A minibinder for a cyanobacterial S1 domain protein

A tryptophan on a β-strand marks the binding site of this target, an S1 RNA-binding domain-containing protein from Cyanophyceae. Its partner here is a minibinder of 77 residues. All structures and binding effects are computed, not measured.

Target sequence: MKTLKLGQLVDGTIRGIKPYGVLVDIGGYYALFHINPISQLAINHREEVFQVDDWIRAMIVWIDVEKGRVSLSTSDLETEPGDMLRDPLGVYEKAEEMADEYYQKVLSKQEAE

Starting binder: GLDFFTITEEEDGSFTAKGQKKNSTKPHYLDVEVLKRTDTILLVRLTDREDGSVYDAEFFFDPEFNDYMFVSAVQIN

This is the structural model for those sequences.
């Protein structure tokens, strides 16, 4: 069983758009974009950003082992607010750099405590 | 505050709730007060047992997963 970690980048395929978020298949597991973490700018219609079968790259920001749930973010990977609306491929291209910065600042402090 | 919540309906009809901060592995357990419930929507007031923070939260029942799925929450105190 593959071990998933906070801050990890994953690639996935959009499986569905739900009232509570967007379902993503990340290689035998389902993960969820909740309503707010796609972009730092508000999104009124998630289907304008994501369609079923789209490829995406995102960062894991929440894991619930008991429920077997994982939540994703691309808003934390944006260089500028709204990049996921304007240029999602550009966000994915820079994702390793942005996730590394995020990990060094936020997640490494949590692990060291 | 807490950013993600889960809720479980027990066999006796009561609810148990857990919350977590984004990017944290530490669960917070919360007392549950049901504010409104329909076939698909569950609105609850959650009180963090550890520090007394109170959240109004919304869950959606998804029959595909036979479970309540977190929609949103706001801290009210």
């Amino acid at each position: 069983m593959k071990t998933l970690k906070l801050g990890q980048l994953v690639d996935g395929t959009i499986r569905g758009i739900k009232p509570y978020g967007v379902l993503v298949d990340i290689g035998g597991y389902y993960a969820l974009f909740h309503i707010n973490p796609i972009s730092q700018l508000a999104i009124n219609h998630r289907e304008e950003v994501f369609q079923v079968d789209d490829w995406i790259r995102a960062m894991i920001v929440w894991i619930d082992v008991e429920k077997g749930r994982v939540s994703l973010s691309t808003s934390d990977l944006e260089t500028e607010p709204g990049d996921m609306l304007r240029d999602p491929l550009g966000v994915y291209e820079k994702a390793e750099e942005m996730a590394d910065e995020y990990y060094q600042k936020v997640l490494s402090k949590q692990e060291a405590e | 505050g807490l950013d993600f919540f889960t809720i479980t309906e027990e066999e006796d009809g009561s609810f148990t709730a857990k919350g977590q901060k984004k990017n944290s592995t530490k669960p917070h357990y919360l007392d549950v007060e049901v504010l409104k419930r329909t076939d698909t929507i569950l609105l609850v007031r959650l009180t963090d047992r550890e520090d007394g923070s109170v959240y109004d939260a919304e869950f959606f029942f998804d029959p595909e997963f036979n479970d309540y799925m977190f929609v949103s929450a706001v801290q009210i105190n």

Each step mutates the current lead, initially the starting binder, and mutations carry forward only when a new lead is named.

The first step combines Gln20Glu and Met69Lys. Binder loop residue Gln20 hydrogen-bonds to and rests against target Trp62, while strand residue Met69 lies on target Tyr20 and Arg69. Relative to the current lead, predicted affinity is lowered. Glu20 keeps both interactions, but Lys69 brings positive charge near target Arg69, a plausible source of repulsion.

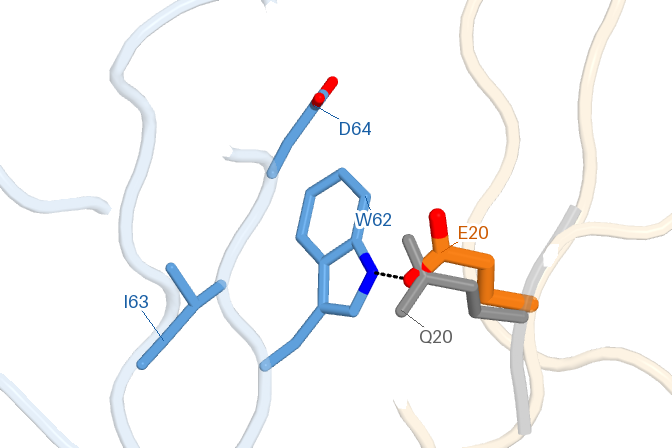
Gln20Glu beside target Trp62 and Asp64, with the old side chain gray, the new one orange and target residues blue. The close-ups each come from a single predicted structure, whose polar contacts are dashed; the text goes by what most predictions agree on, which may be fewer bonds.

Next come Phe4Met, Ser24Asn and Asp62Gln. Binder Phe4 nestles among target His34, Val61, Trp62 and Ser71, Ser24 grazes target Leu6 and Gln110, and Asp62 pairs with target Lys18 and hydrogen-bonds to Tyr20. This form is predicted to perform far worse than the current lead. No reliable complex emerges, so a lost salt bridge is only a candidate explanation.

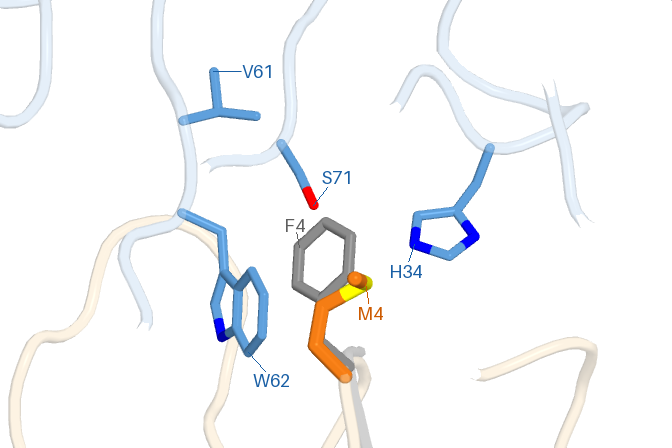
Phe4Met among target His34, Val61, Trp62 and Ser71.

Thr6Ser and Ile7Leu alter the first strand, where Thr6 touches target Trp62 and Lys67 and the Ile7 backbone bonds to that lysine. With both installed, the binder is predicted to be equivalent. Ser6 trades the tryptophan for a hydrogen bond to target Asp64, and Leu7 keeps the backbone bond, which probably needs no particular side chain.

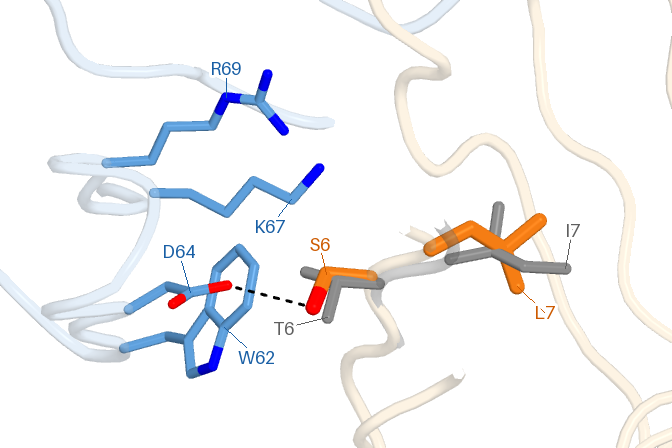
Thr6Ser and Ile7Leu near target Trp62, Asp64 and Lys67.

Ile41Thr changes a strand position outside the interface, and Phe70Tyr a ring resting on target His34. The computed outcome is no real change in binding. Tyr70 keeps that contact and adds a backbone hydrogen bond, while its hydroxyl appears to contribute little.

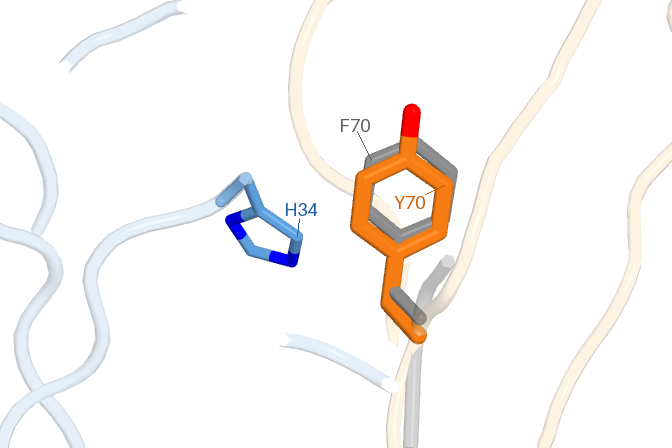
Phe70Tyr beside target His34.

Phe4Val shrinks the loop residue lodged beside target Trp62, and Met69Trp enlarges the one on target Tyr20 and Arg69. Against the current lead, the variant loses on predicted affinity. Trp69 additionally reaches target Leu23, but Val4 retains only the tryptophan, suggesting that added bulk at one site does not repay lost packing at another.

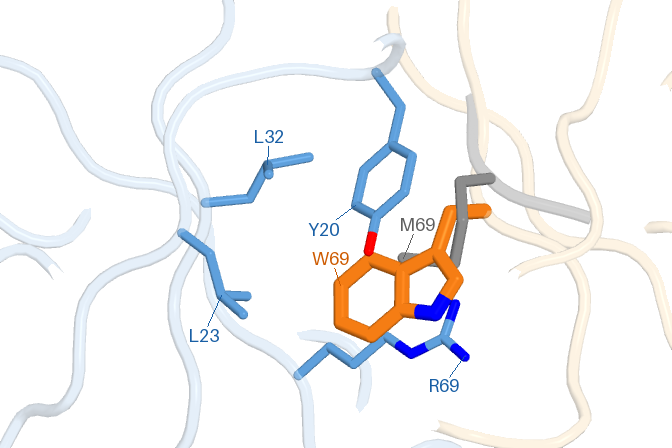
Met69Trp near target Tyr20, Leu23 and Arg69.

Thr25Tyr, Asp62Leu and Met69Thr replace a loop residue grazing target Leu6, a partner of target Lys18, and the methionine on target Tyr20 and Arg69. Swapping them in is expected to leave a far weaker binder. Its placement is uncertain, though leucine could not supply the aspartate's polar bonds.

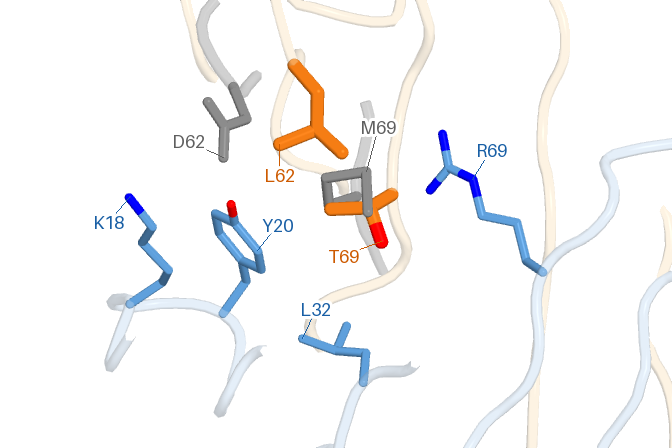
Met69Thr and Asp62Leu near target Lys18, Tyr20 and Arg69.

Consider Lys18Tyr and Asn23Phe. Binder Lys18, on the second strand, forms salt bridges with target Asp64 and Glu66, while loop residue Asn23 hydrogen-bonds to target Val61, Tyr102 and Gln110. Predicted affinity is raised, and this becomes the current lead. Tyr18 lies against both acids and hydrogen-bonds to Asp64, and Phe23 covers Tyr102, Lys105, Val106 and Lys109 on a target helix. Ring packing may outweigh the lost polar bonds, although neither mutation is tested alone.

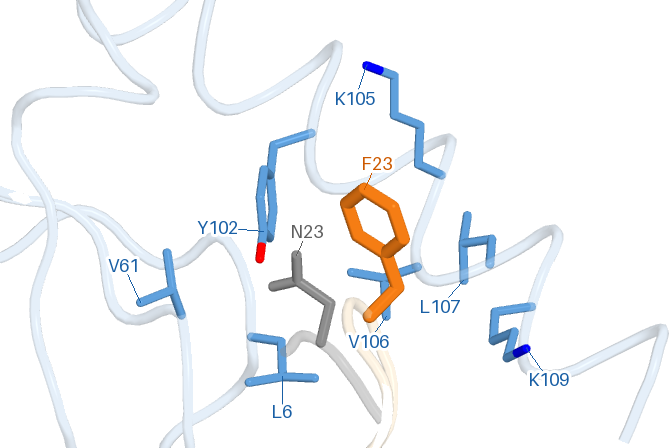
Asn23Phe beside target Tyr102, Lys105, Val106 and Lys109.

Tyr29Gln, Asp67Phe and Tyr68His follow. Binder Tyr29 hydrogen-bonds to target Glu66, Asp67 bridges target Lys67 and Arg69, and Tyr68 brushes that arginine. The modelled form performs far worse than the current lead. Phe67 still touches the arginine but cannot balance its charge, and the other two make no lasting contact, so lost polar pairing is the likely cost.

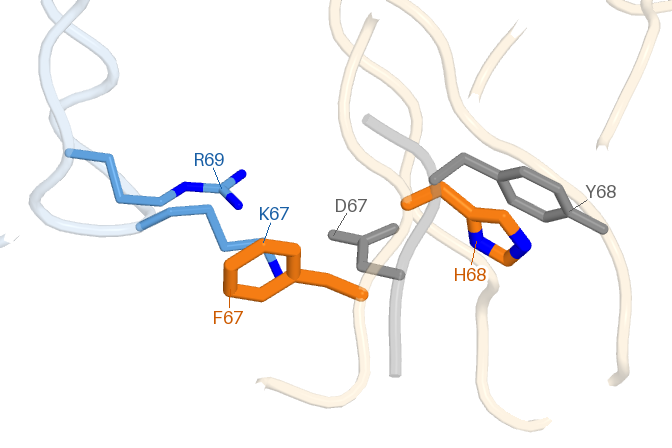
Asp67Phe and Tyr68His near target Lys67 and Arg69.

Phe4Glu, Ile7Met and Val71Met change residues that touch target Trp62, Lys67 (faintly) and Tyr20, respectively. With these installed, predicted binding is equivalent. Glu4 hydrogen-bonds to target His34 and Ser71, perhaps compensating for the missing ring. Met7 bonds to the lysine through its backbone, and Met71 stays on the tyrosine.

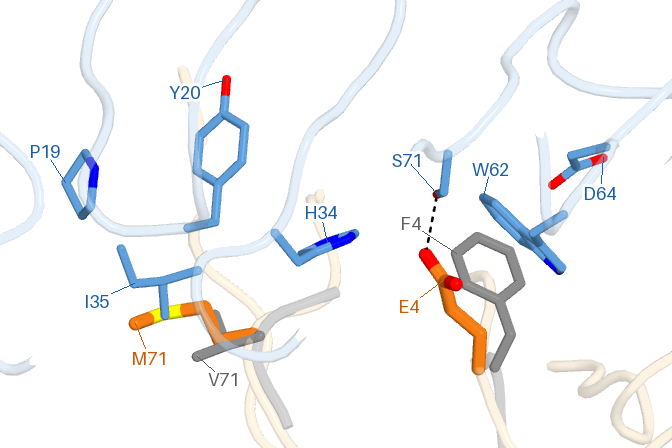
Phe4Glu and Val71Met near target Tyr20, His34, Trp62 and Ser71.

Phe23Tyr, Phe60Ile and Tyr68Phe alter rings lying on the target helix, on target Pro19 and Tyr20, and at the edge of target Arg69. The predicted outcome is no real change. Tyr23 preserves the helix contacts while Ile60 and Phe68 largely disengage, suggesting that the old contacts at 60 and 68 matter little.

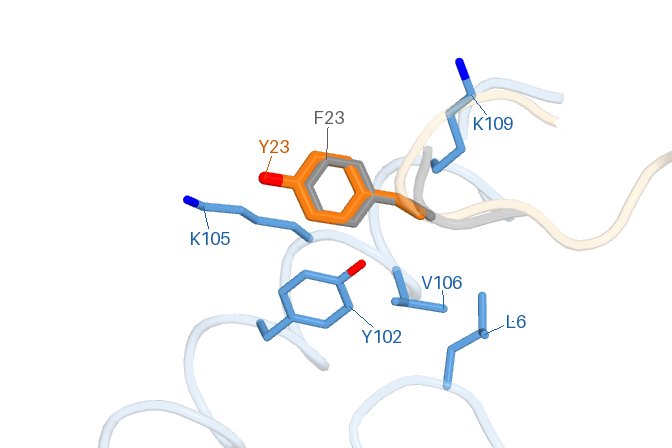
Phe23Tyr against target Tyr102, Lys105, Val106 and Lys109.

The next pair is Thr6Tyr and Ser24Ile. Binder Thr6 now hydrogen-bonds to target Asp64, and Ser24 to target Glu113. The variant loses heavily on predicted affinity. Both bonds vanish, and Tyr6 settles against target Trp62 while binder Phe4 loses it, possibly through crowding.

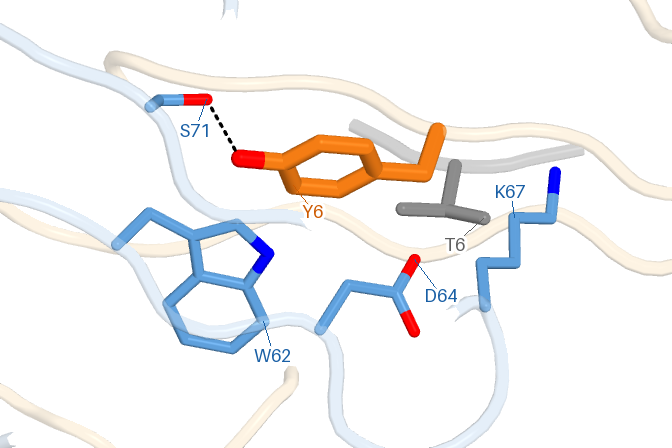
Thr6Tyr among target Trp62, Asp64, Lys67 and Ser71.

Thr8Val, Tyr29Gly and Met69Asp replace hydrogen-bond partners of target Lys67 and Glu66, plus the methionine on target Tyr20, Leu32 and Arg69. The swap is expected to leave a far weaker binder. Asp69 gains salt bridges to target Lys18 and Arg69, but both hydrogen bonds disappear and binder Tyr18 releases target Asp64, losses that may dominate.

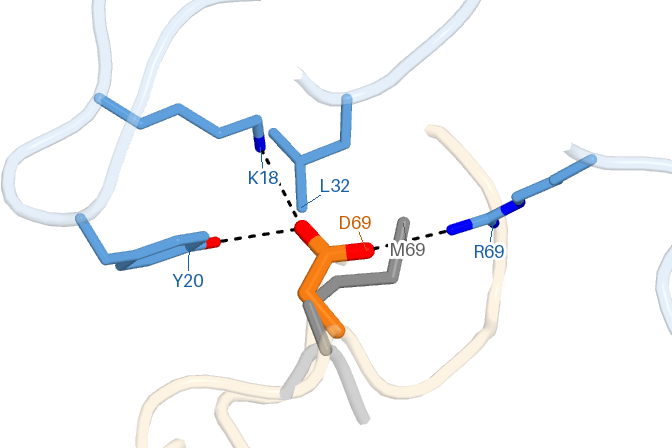
Met69Asp among target Lys18, Tyr20, Leu32 and Arg69.

Consider Thr8Trp and Phe65Leu, at a strand residue bonded to target Lys67 and a loop residue resting on target Leu23. Predicted affinity is sharply lowered. Both replacements merely graze the target, and binder Phe23 slips partly off the helix, hinting at a wider shift in fit.

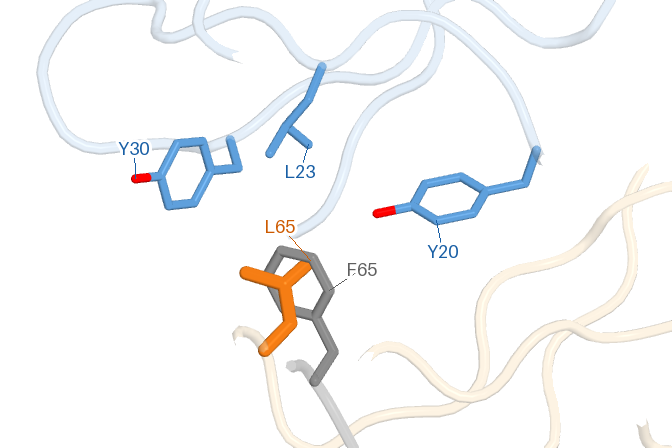
Phe65Leu near target Tyr20, Leu23 and Tyr30.

Asp3Met changes a loop residue with no lasting contact, and Phe60Leu the ring on target Pro19 and Tyr20. This form is predicted to perform on a par with the current lead. Met3 stays free and Leu60 keeps only the proline, again suggesting a dispensable ring.

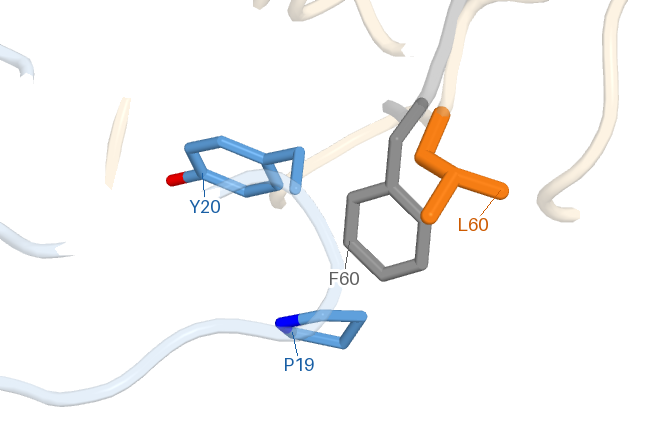
Phe60Leu beside target Pro19 and Tyr20.

Ser24Tyr and Lys26Asp alter a loop where Ser24 touches target Lys109 and bonds to target Glu113, which Lys26 brushes. With both installed, the binder is predicted to be inferior. Tyr24 engages target Lys109 and Gln110, but neither new residue holds the glutamate, which Asp26 may repel.

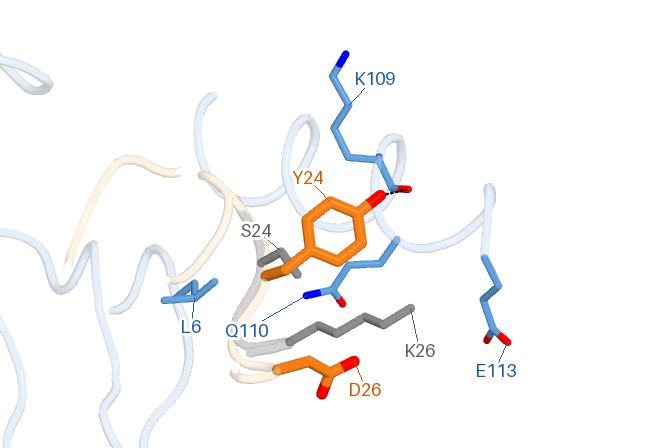
Ser24Tyr and Lys26Asp near target Lys109, Gln110 and Glu113.

Asp3Asn and Phe5Tyr, at loop positions without lasting contacts, accompany Phe23Tyr against the target helix. The computed outcome is a gain in binding, and all three enter the current lead. Asn3 and Tyr5 remain unengaged, and Tyr23 keeps the same partners. Binder Phe4 regains target Ser71, and Gln20 moves its hydrogen bond from the backbone of target Ile63 to that of Val61, but these contacts do not clearly explain the gain.

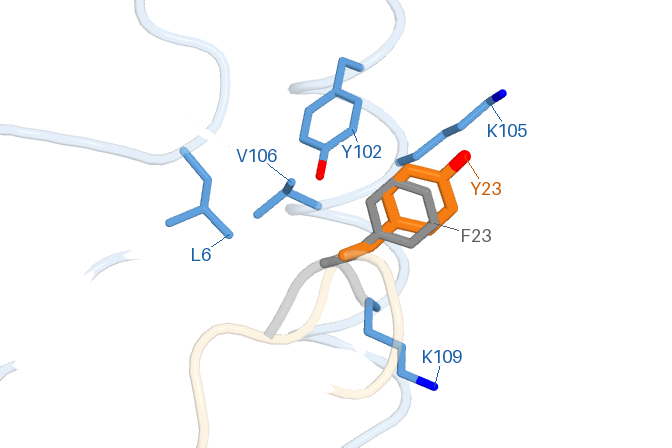
Phe23Tyr beside target Tyr102, Lys105, Val106 and Lys109.

Lys22Arg, Tyr23Phe and Phe70Tyr change the salt-bridge partner of target Asp76, the ring on the helix, and a ring skimming target Tyr20 and His34. The variant ties on predicted affinity. Each keeps its contacts, as befits conservative changes, and the hydroxyl at 23 seems unnecessary.

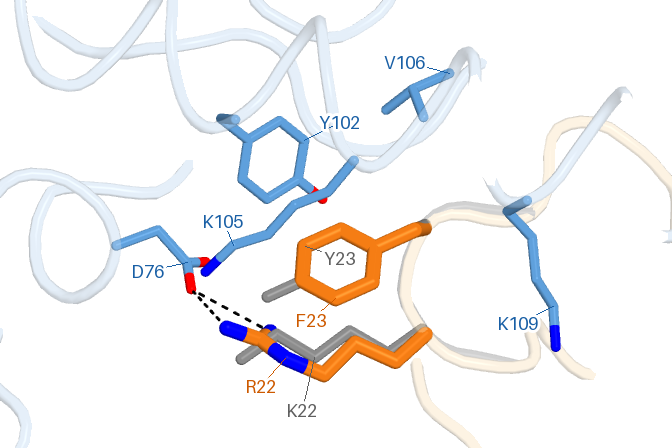
Tyr23Phe and Lys22Arg near target Asp76, Tyr102 and Val106.

Lys22Pro replaces that same partner of target Asp76, and Thr40Asp a loop residue outside the interface. Swapping them in is expected to leave an equally good binder. Pro22 only brushes target Lys109 and Asp40 stays free, so the salt bridge probably adds little.

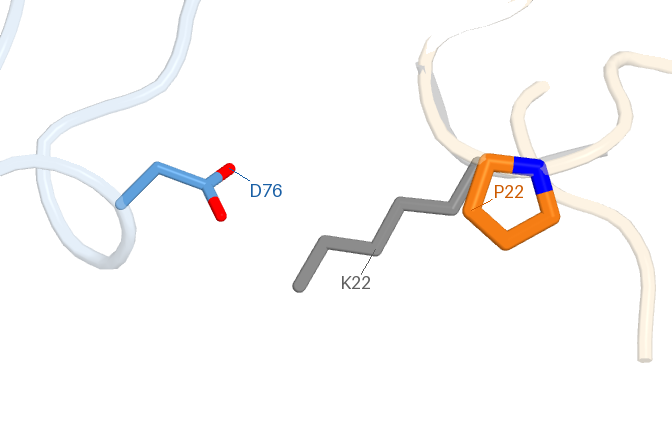
Lys22Pro near target Asp76.

Consider Phe4Glu, Tyr23Arg and Asp62Glu, at the ring beside target Trp62, the ring on the helix, and an acid paired with target Lys18. Predicted affinity is greatly lowered. Glu62 keeps its partners and Glu4 repeats its previously tolerated contacts, but Arg23 loses target Tyr102, Lys105 and Lys109. A positive charge beside those lysines is the likeliest fault, though it is not isolated.

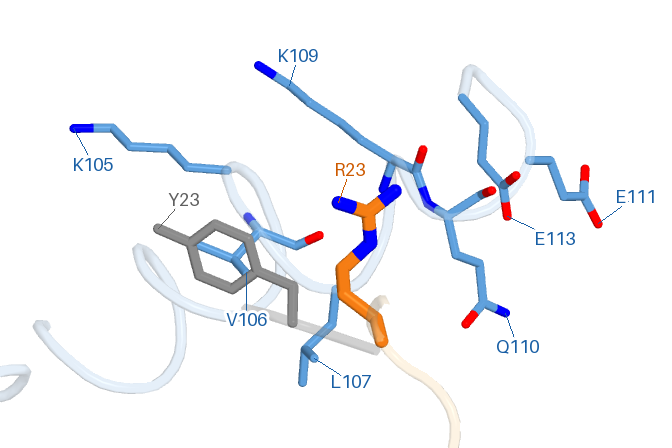
Tyr23Arg near target Lys105, Val106, Lys109 and Gln110.

The best design carries Asp3Asn, Phe5Tyr, Lys18Tyr and Asn23Tyr, and is predicted to bind far better than the start, with a confidently modelled interface.

Final sequence: GLNFYTITEEEDGSFTAYGQKKYSTKPHYLDVEVLKRTDTILLVRLTDREDGSVYDAEFFFDPEFNDYMFVSAVQIN

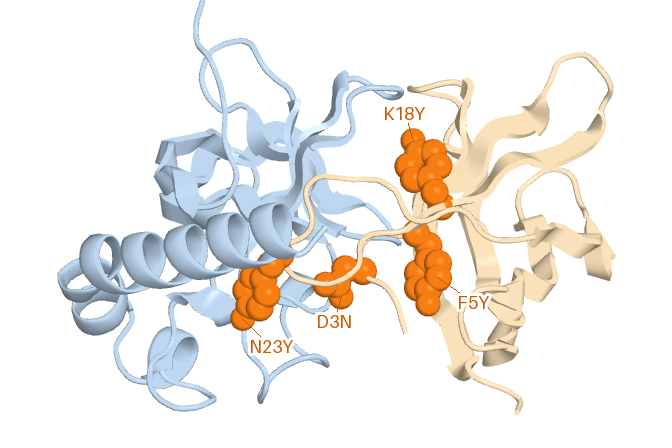
The final complex, with the target pale blue, the binder pale orange and side chains that differ from the start as orange spheres.

Because every step combines mutations, the preferences of single positions are inferences. The predictions favor phenylalanine or tyrosine at binder position 23 against the target helix, together with tyrosine at 18 over target Asp64 and Glu66. Near target Trp62, they favor phenylalanine at 4, with glutamate tolerated in one setting, and small hydroxyl side chains at 6 and 8. Target Lys18, Lys67 and Arg69 suit the binder's aspartates at 62 and 67, with Met69 and Phe65 covering nearby nonpolar surface. Binder Ser24 and Tyr29 supply hydrogen bonds that appear worth keeping, whereas positions 7, 22, 60 and 70 accept the changes tried. The predictions disfavor designs that put positive charge at 23 or 69, add bulk at 6, 8 or 24, or remove the acid at 62 or 67.